Student: What is the starting design, and how does it sit on its target?

Tutor: It is a 68-residue helical minibinder against an alpha/beta hydrolase from Novosphingobium.

Target: MSEPRLLLLRGDDDRFARRWLRDWQWRYPQAEPVELGLWHRPHRNTWINRLNHALNGGQGPAVVVAEGLACLALAWWAAYEPEAAGGAVKGALLIDPPDIEQPENDRRLLSLMPVPRGPLPFAAILLATRARDEQELRTLWLLARDWRCNFDTVGGPDVLRVPSPSPVQSLGQHFLTRFLHGDG

Starting binder: MSDDDDDDEDARDEVVGAYIEFLVTLFLEGLEITPEQDAEFRAALRRNRYNPERVREIFERAIRRLRR

Computed backbone of the complex, before any changes:
Amino acid sequence: MSEPRLLLLRGDDDRFARRWLRDWQWRYPQAEPVELGLWHRPHRNTWINRLNHALNGGQGPAVVVAEGLACLALAWWAAYEPEAAGGAVKGALLIDPPDIEQPENDRRLLSLMPVPRGPLPFAAILLATRARDEQELRTLWLLARDWRCNFDTVGGPDVLRVPSPSPVQSLGQHFLTRFLHGDG
Amino acid sequence: MSDDDDDDEDARDEVVGAYIEFLVTLFLEGLEITPEQDAEFRAALRRNRYNPERVREIFERAIRRLRR
């Protein structure tokens, strides 16, 4: 009966900032932005604690939209607290997680490494919107495979089709299946 | 100058945003699309890469139909 909450996890790095996400937050009055604290002191305990507060303190399950670095923070939180994450997150949209395991970048990124590669404890779509070529799409596809989430693309060039690593083609179908069969 | 390139970039970003809104609406309302509908929406996104107003119209119409 109750509608799920909508949480927005914005990436804090300018290189991952998105114009539409800023406008989109104001178009959804029920959306709850969550600040992860990456601007001042990007410590893992800080953003894990903020995710715990937002998701464990809420009134029922949430749909989570995460962008950029926030995708990686959410994955770490889920790896640290898998039972809590599986109970709190009804489904996630993971937009453009960056490939941070390349040669040394900003020192703040070290706290997000190594990127967890185990299955996420909730249904998710990894949405690629900025991939420029097949190699970038393959990198994201491999991450979606390891996370056991659906893979989707939009806004990039038409490249060779990358098969989904999951039999569920859309998160809507996944939510419908959980909704119809899950009372708990 | 660069005005045309900036306008195209903004329009493309806005199309991406419209698709994200569409997916979120499907999630929140528990709406499901068929593989045929998914293929139609992807074709519409390709045809309207720089036309966010048309994309929003297509998705708003689709949501109304799915709500029945």

The binder's first helix lays Val16, Ile20, Leu23, Val24, Phe27 and Leu28 along a largely hydrophobic surface that includes the target's Trp20, Trp24, Val63, Leu93 and Leu127. Its second helix reaches target Asp152 and Val154. All structures and outcomes here are computed predictions, not laboratory measurements.

Student: What happens with asparagine in place of both Phe27 and Pro35? The phenylalanine rests against target Val63, Ile125 and Leu171, while the proline makes no lasting contact.

Tutor: Predicted affinity falls. Asn27 meets target Val63 and Phe179, and Asn35 reaches Gln173. A short polar side chain probably covers this greasy patch poorly.

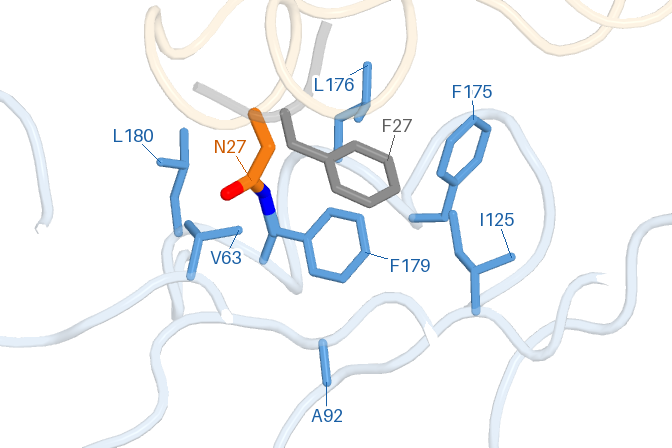
Asparagine in place of Phe27 near target Val63 and Phe179, with the old side chain gray, the new one orange and target residues blue. The close-ups each come from a single predicted structure, whose polar contacts are dashed; the text goes by what most predictions agree on, which may be fewer bonds.

Student: And glutamine in place of Phe27, with leucine in place of Asp13, which grazes target Arg19 and Trp20?

Tutor: The pair is predicted to be harmless. Gln27 touches target Val63 and Phe175, and Leu13 finds Phe16. Glutamine's extra length may help, or the leucine may offset a loss.

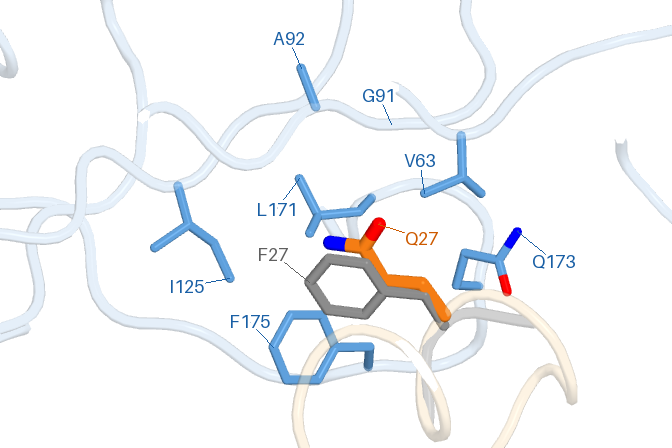
Glutamine in place of Phe27, near target Val63 and Phe175.

Student: What about tyrosine in place of Val16, which sits against target Trp20, Thr129 and Val154, plus leucine in place of Glu32, beside target Gln173?

Tutor: The calculation strongly disfavors it. Tyr16 trades target Trp20 for Gly155, Leu32 meets His181, and binder Leu23 leaves target Leu93. The ring may be too bulky there.

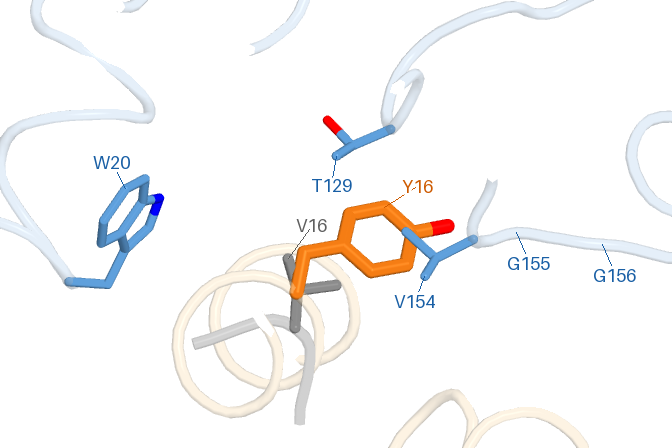
Tyrosine in place of Val16, near target Trp20, Thr129 and Val154.

Student: Suppose valine goes in place of Phe27, and threonine in place of Arg12, which skims target Gly155 and Gly156?

Tutor: That is predicted to diminish binding. Thr12 skims the same glycines, but Val27 retains only target Val63, and the binder repositions. Valine may lack the reach.

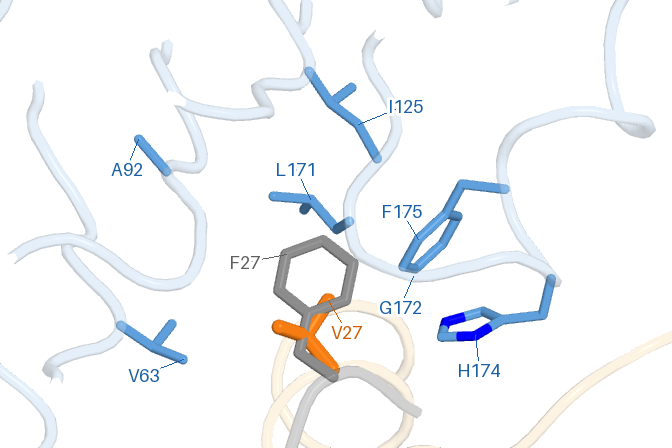
Valine in place of Phe27, near target Val63 and Ile125.

Student: How about serine in place of Gly17, lightly touching target Trp20, and isoleucine in place of Glu21, which contacts target Trp24 and Tyr28 and forms a salt bridge with Arg27?

Tutor: The variant is predicted to be harmful. Ser17 hydrogen-bonds to target Asp23, the salt bridge disappears, and binder Tyr19 and Ile20 lose contacts as the helix moves. Crowding by serine could contribute.

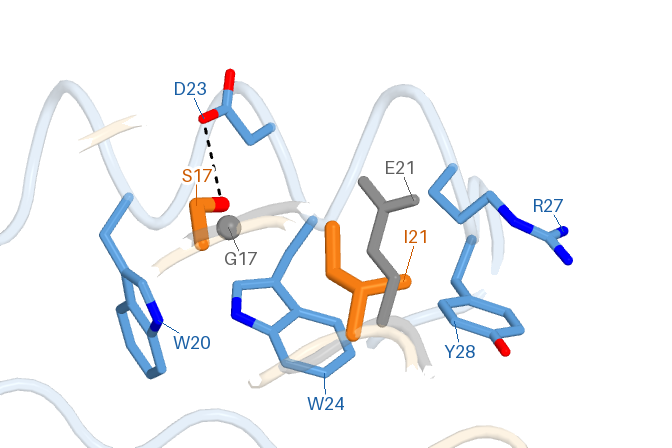
Isoleucine in place of Glu21 and serine in place of Gly17, near target Asp23, Trp24 and Arg27.

Student: And tyrosine in place of Ile20, nestled among target Trp20, Ile95 and Leu127, with threonine in place of Pro35, away from the interface?

Tutor: Predicted affinity falls sharply. Thr35 stays clear, while Tyr20 adds target Trp24, Leu93 and Thr129. Despite touching more, it may overfill the pocket.

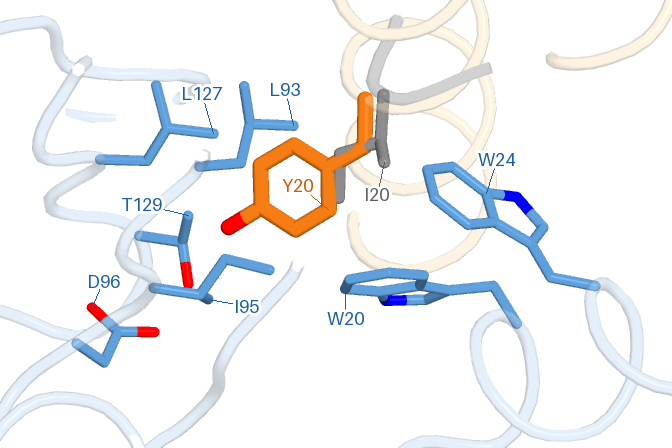
Tyrosine in place of Ile20, among target Trp20, Ile95 and Leu127.

Student: Binder Tyr19 lies against target Leu127 and Val154 and hydrogen-bonds to Asp152. What about alanine in its place, with asparagine in place of Glu32, next to target Gln173?

Tutor: This is predicted to diminish binding greatly. The binder shifts, Ala19 only brushes target Val154, and Asn32 grazes Leu171 and Gly172. Losing both ring and hydroxyl is a plausible cause.

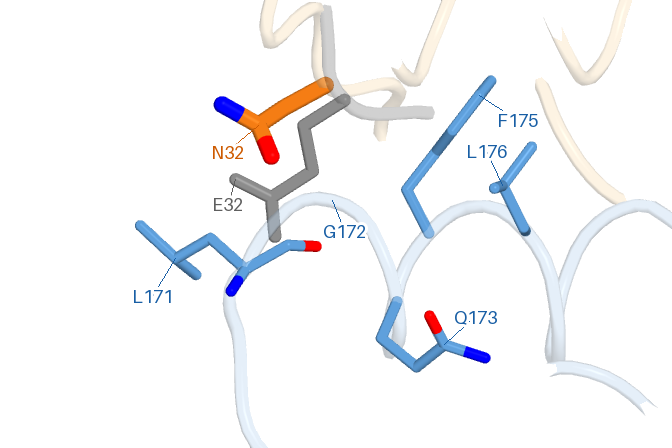
Asparagine in place of Glu32, near target Leu171 and Gly172.

Student: What of tyrosine in place of Arg12, by the target's glycines, and leucine in place of Phe22, which has no regular target partner?

Tutor: The calculation favors it, and both swaps enter the running best. Tyr12 lightly touches target Thr129, Thr153 and Val154, and Leu22 stays out of contact. Binder Leu23 takes over target Leu127 from Tyr19. These modest changes don't clearly explain the gain.

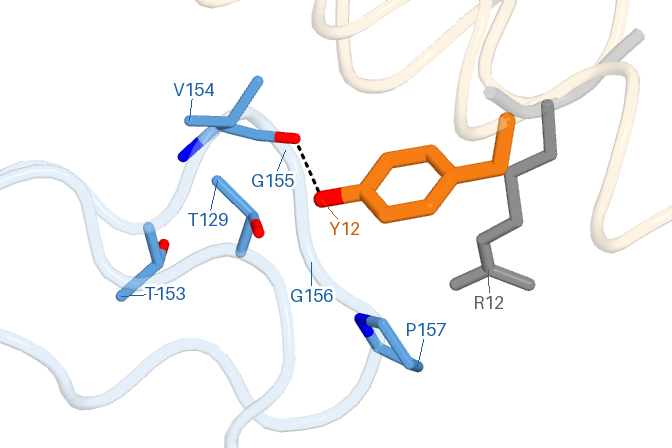
Tyrosine in place of Arg12, near target Thr129, Thr153 and Val154.

Student: On that design, Phe27 contacts target Val63 and Gly91, and Arg42 hardly reaches target Asp152. What about methionine in place of Phe27 and glutamine in place of Arg42?

Tutor: Together they are predicted to boost binding, giving a new running best. The binder resettles with Met27 against target Val63 and Ile125. Gln42 hydrogen-bonds to target Asp152 and the backbone of Thr153 and Gly155, and touches Arg161. Flexible hydrophobic packing and the new bonds could both help.

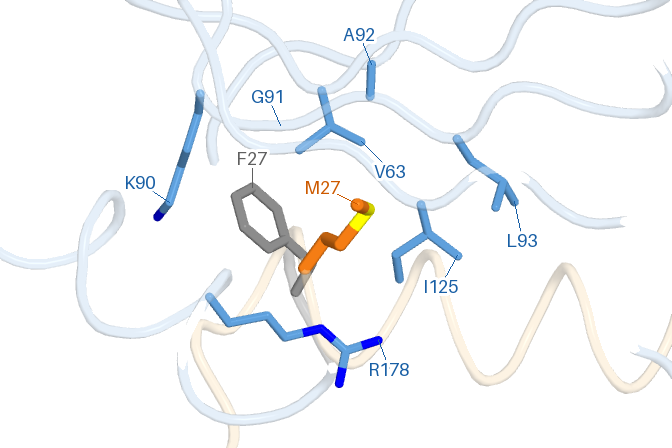
Methionine in place of Phe27, near target Val63 and Ile125.

Student: And tryptophan in place of Glu9, salt-bridged to target Arg15, with histidine in place of Leu45, which leans on target Val154?

Tutor: Predicted affinity drops. His45 keeps Val154, but Trp9 merely grazes target Arg19. The binder moves, and its Asp38 parts from target Arg161. Lost charge pairs or a poorly fitting histidine may be responsible.

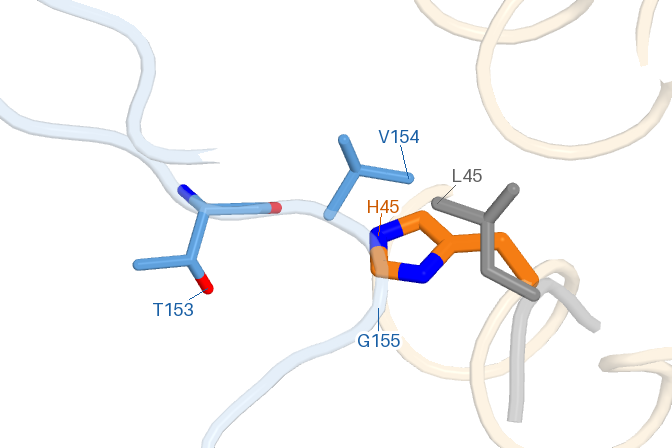
Histidine in place of Leu45, beside target Val154.

Student: What about phenylalanine in place of that same Leu45, and glutamine in place of Ala39, which is off the interface?

Tutor: The calculation disfavors this variant. Gln39 finds no partner, and Phe45 still meets target Val154, but binder Gln42 and Asp38 lose their links to target Asp152 and Arg161. A ring at 45 may displace the second helix.

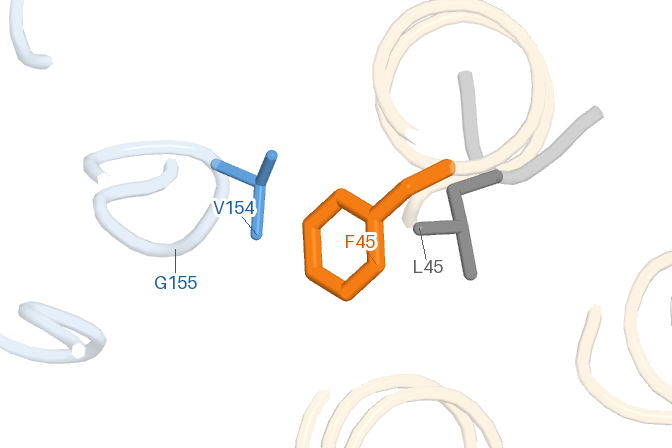
Phenylalanine in place of Leu45, near target Val154 and Gly155.

Student: How does aspartate in place of Glu21, by target Trp24 and Arg27, fare with leucine in place of Val24, against target Leu6 and Trp24?

Tutor: Predicted affinity holds about level. Asp21 keeps the Arg27 salt bridge and hydrogen-bonds to target Tyr28. Leu24 gains target Tyr28, Val65 and Leu93, but the binder shifts and its Ile20 and Leu23 leave Leu93. Gains and losses seem to cancel.

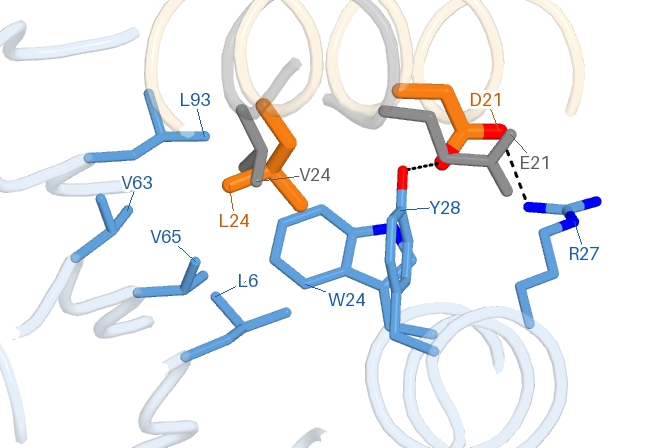
Leucine in place of Val24 and aspartate in place of Glu21, near target Trp24, Arg27 and Leu93.

Student: And glutamate in place of Ile20, now among target Trp20, Leu93, Ile95 and Leu127, with valine in place of the noncontacting Ala39?

Tutor: The calculation is indifferent. Val39 stays clear. Glu20 keeps much of the packing, hydrogen-bonds to target Trp20 and pairs with Arg19, which binder Asp10 gives up. Those partners probably compensate for putting a charge in a greasy pocket.

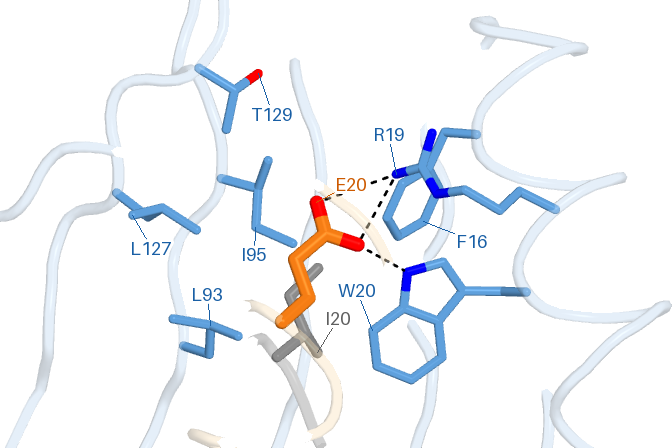
Glutamate in place of Ile20, near target Arg19 and Trp20.

Student: What about arginine in place of Tyr19, which contacts target Leu127 and Asp152, and phenylalanine in place of Leu31, a loop residue without steady contact?

Tutor: That is predicted to be very harmful. Arg19 of the binder forms a salt bridge with target Asp152 but misses Leu127, and Phe31 brushes Leu180. The binder moves, pulling its Ile20 off target Trp20. Charge pairing apparently cannot replace tyrosine's fit.

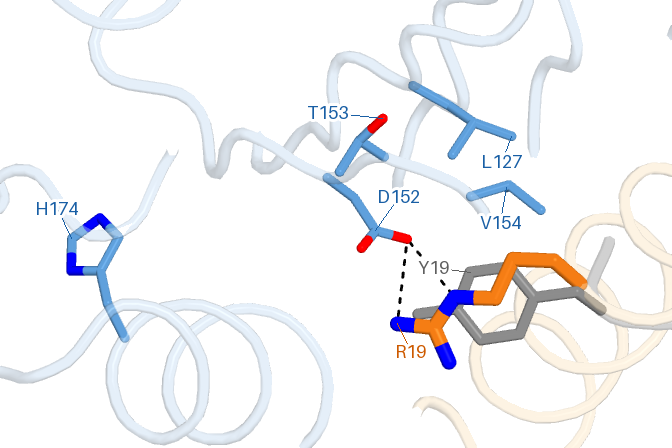
Arginine in place of Tyr19, near target Leu127 and Asp152.

Student: Suppose tyrosine goes in place of both Ile20, in its hydrophobic pocket, and Glu32, which now lacks a target partner?

Tutor: It is predicted to diminish binding. Tyr32 hydrogen-bonds to target Leu180's backbone and His181, and Tyr20 again spreads to Trp24 and Thr129, while binder Val16 loses target Val154. Both variants with Tyr20 fare poorly, suggesting crowding.

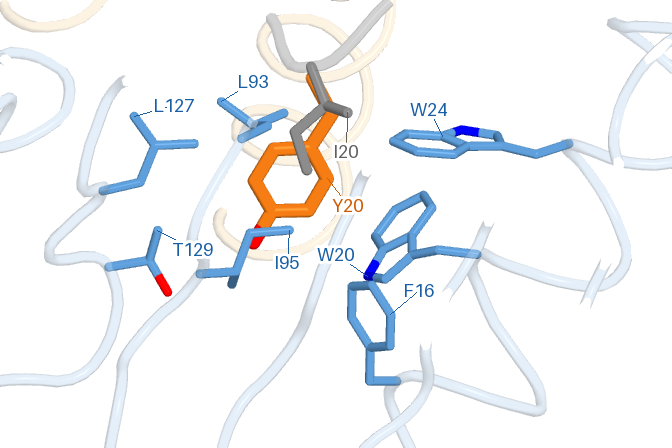
Tyrosine in place of Ile20, near target Trp20, Trp24 and Thr129.

Student: And leucine in place of both Tyr19, the partner of target Leu127 and Asp152, and Gly30, just touching target Phe179?

Tutor: Predicted affinity falls steeply. The binder cannot be placed reliably, so new contacts are unknown. The other Tyr19 replacements suggest the tyrosine matters, though leucine could also strain the glycine's loop.

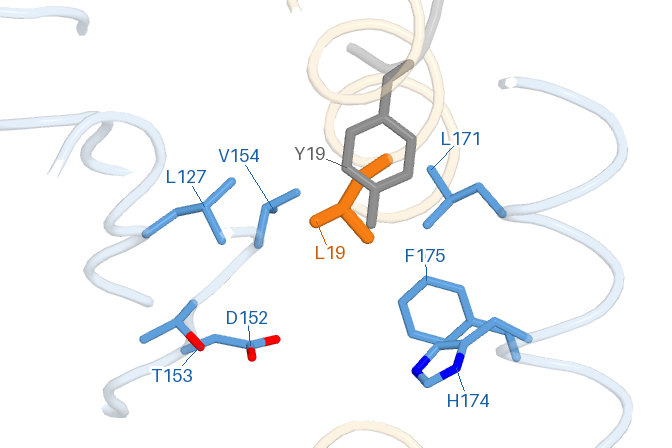
Leucine in place of Tyr19, with target Leu127 and Asp152.

Student: What about valine in place of Ile20, in the pocket by target Trp20, and serine in place of Gly30, near target Phe179?

Tutor: These swaps are predicted to be harmless. Val20 exchanges target Leu127 for Trp24, and Ser30 hydrogen-bonds to Lys90. A smaller branched side chain seems to fill the pocket adequately.

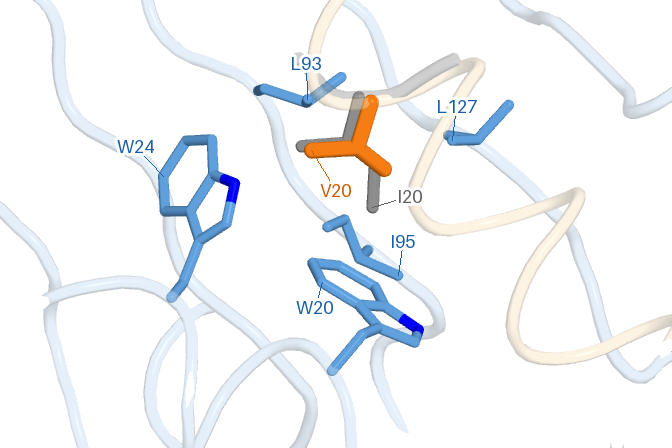
Valine in place of Ile20, among target Trp20, Trp24, Leu93 and Ile95.

Student: And isoleucine in place of Glu21, paired with target Arg27, plus glutamine in place of Leu26, which makes no consistent contact?

Tutor: Predicted affinity is essentially unchanged. Ile21 lies against target Trp24 and Arg27, and Gln26 skims Ser164 and Ser166. Binder Arg56 no longer sits near the like-charged Arg27. The salt bridge looks dispensable, which casts suspicion on Ser17 in the earlier Ile21 variant.

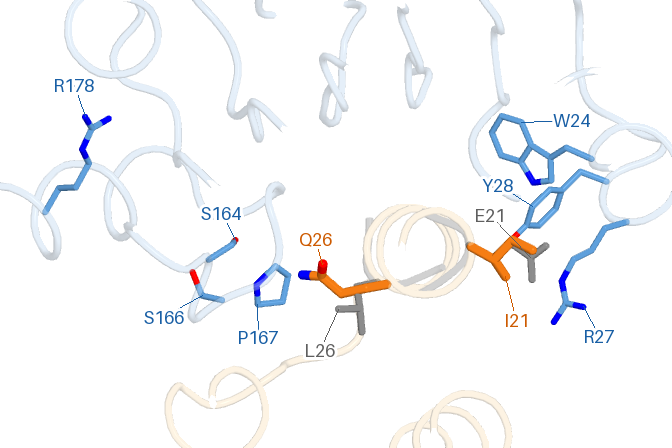
Isoleucine in place of Glu21 and glutamine in place of Leu26, near target Trp24, Arg27, Ser164 and Ser166.

Student: Which design comes out best overall?

Tutor: The one carrying Tyr12, Leu22, Met27 and Gln42. It is strongly favored over the start, with a confidently modelled interface.

Final binder: MSDDDDDDEDAYDEVVGAYIELLVTLMLEGLEITPEQDAEFQAALRRNRYNPERVREIFERAIRRLRR

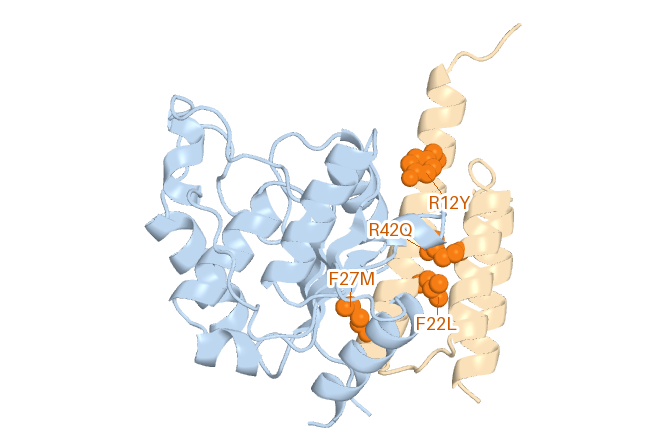
The final complex, with target pale blue, binder pale orange and side chains that differ from the start as orange spheres.

Student: So what does this target want from a binder?

Tutor: The swaps come in pairs, so individual credit is uncertain. Still, the predictions favor a first helix with compact hydrophobic side chains at 16, 20, 23, 24 and 28, and tyrosine at 19 to cover target Leu127 while bonding to Asp152. They favor methionine at 27 against target Val63 and Ile125, together with glutamine at 42 bonding around Asp152. Tyr12 and Leu45 flank target Val154, and acidic residues at 9, 10 and 38 meet target arginines. Position 21 is more forgiving.

They disfavor replacing Tyr19, putting rings at 16, 20 or 45, and using short side chains at 27. Extra contacts alone do not raise predicted affinity.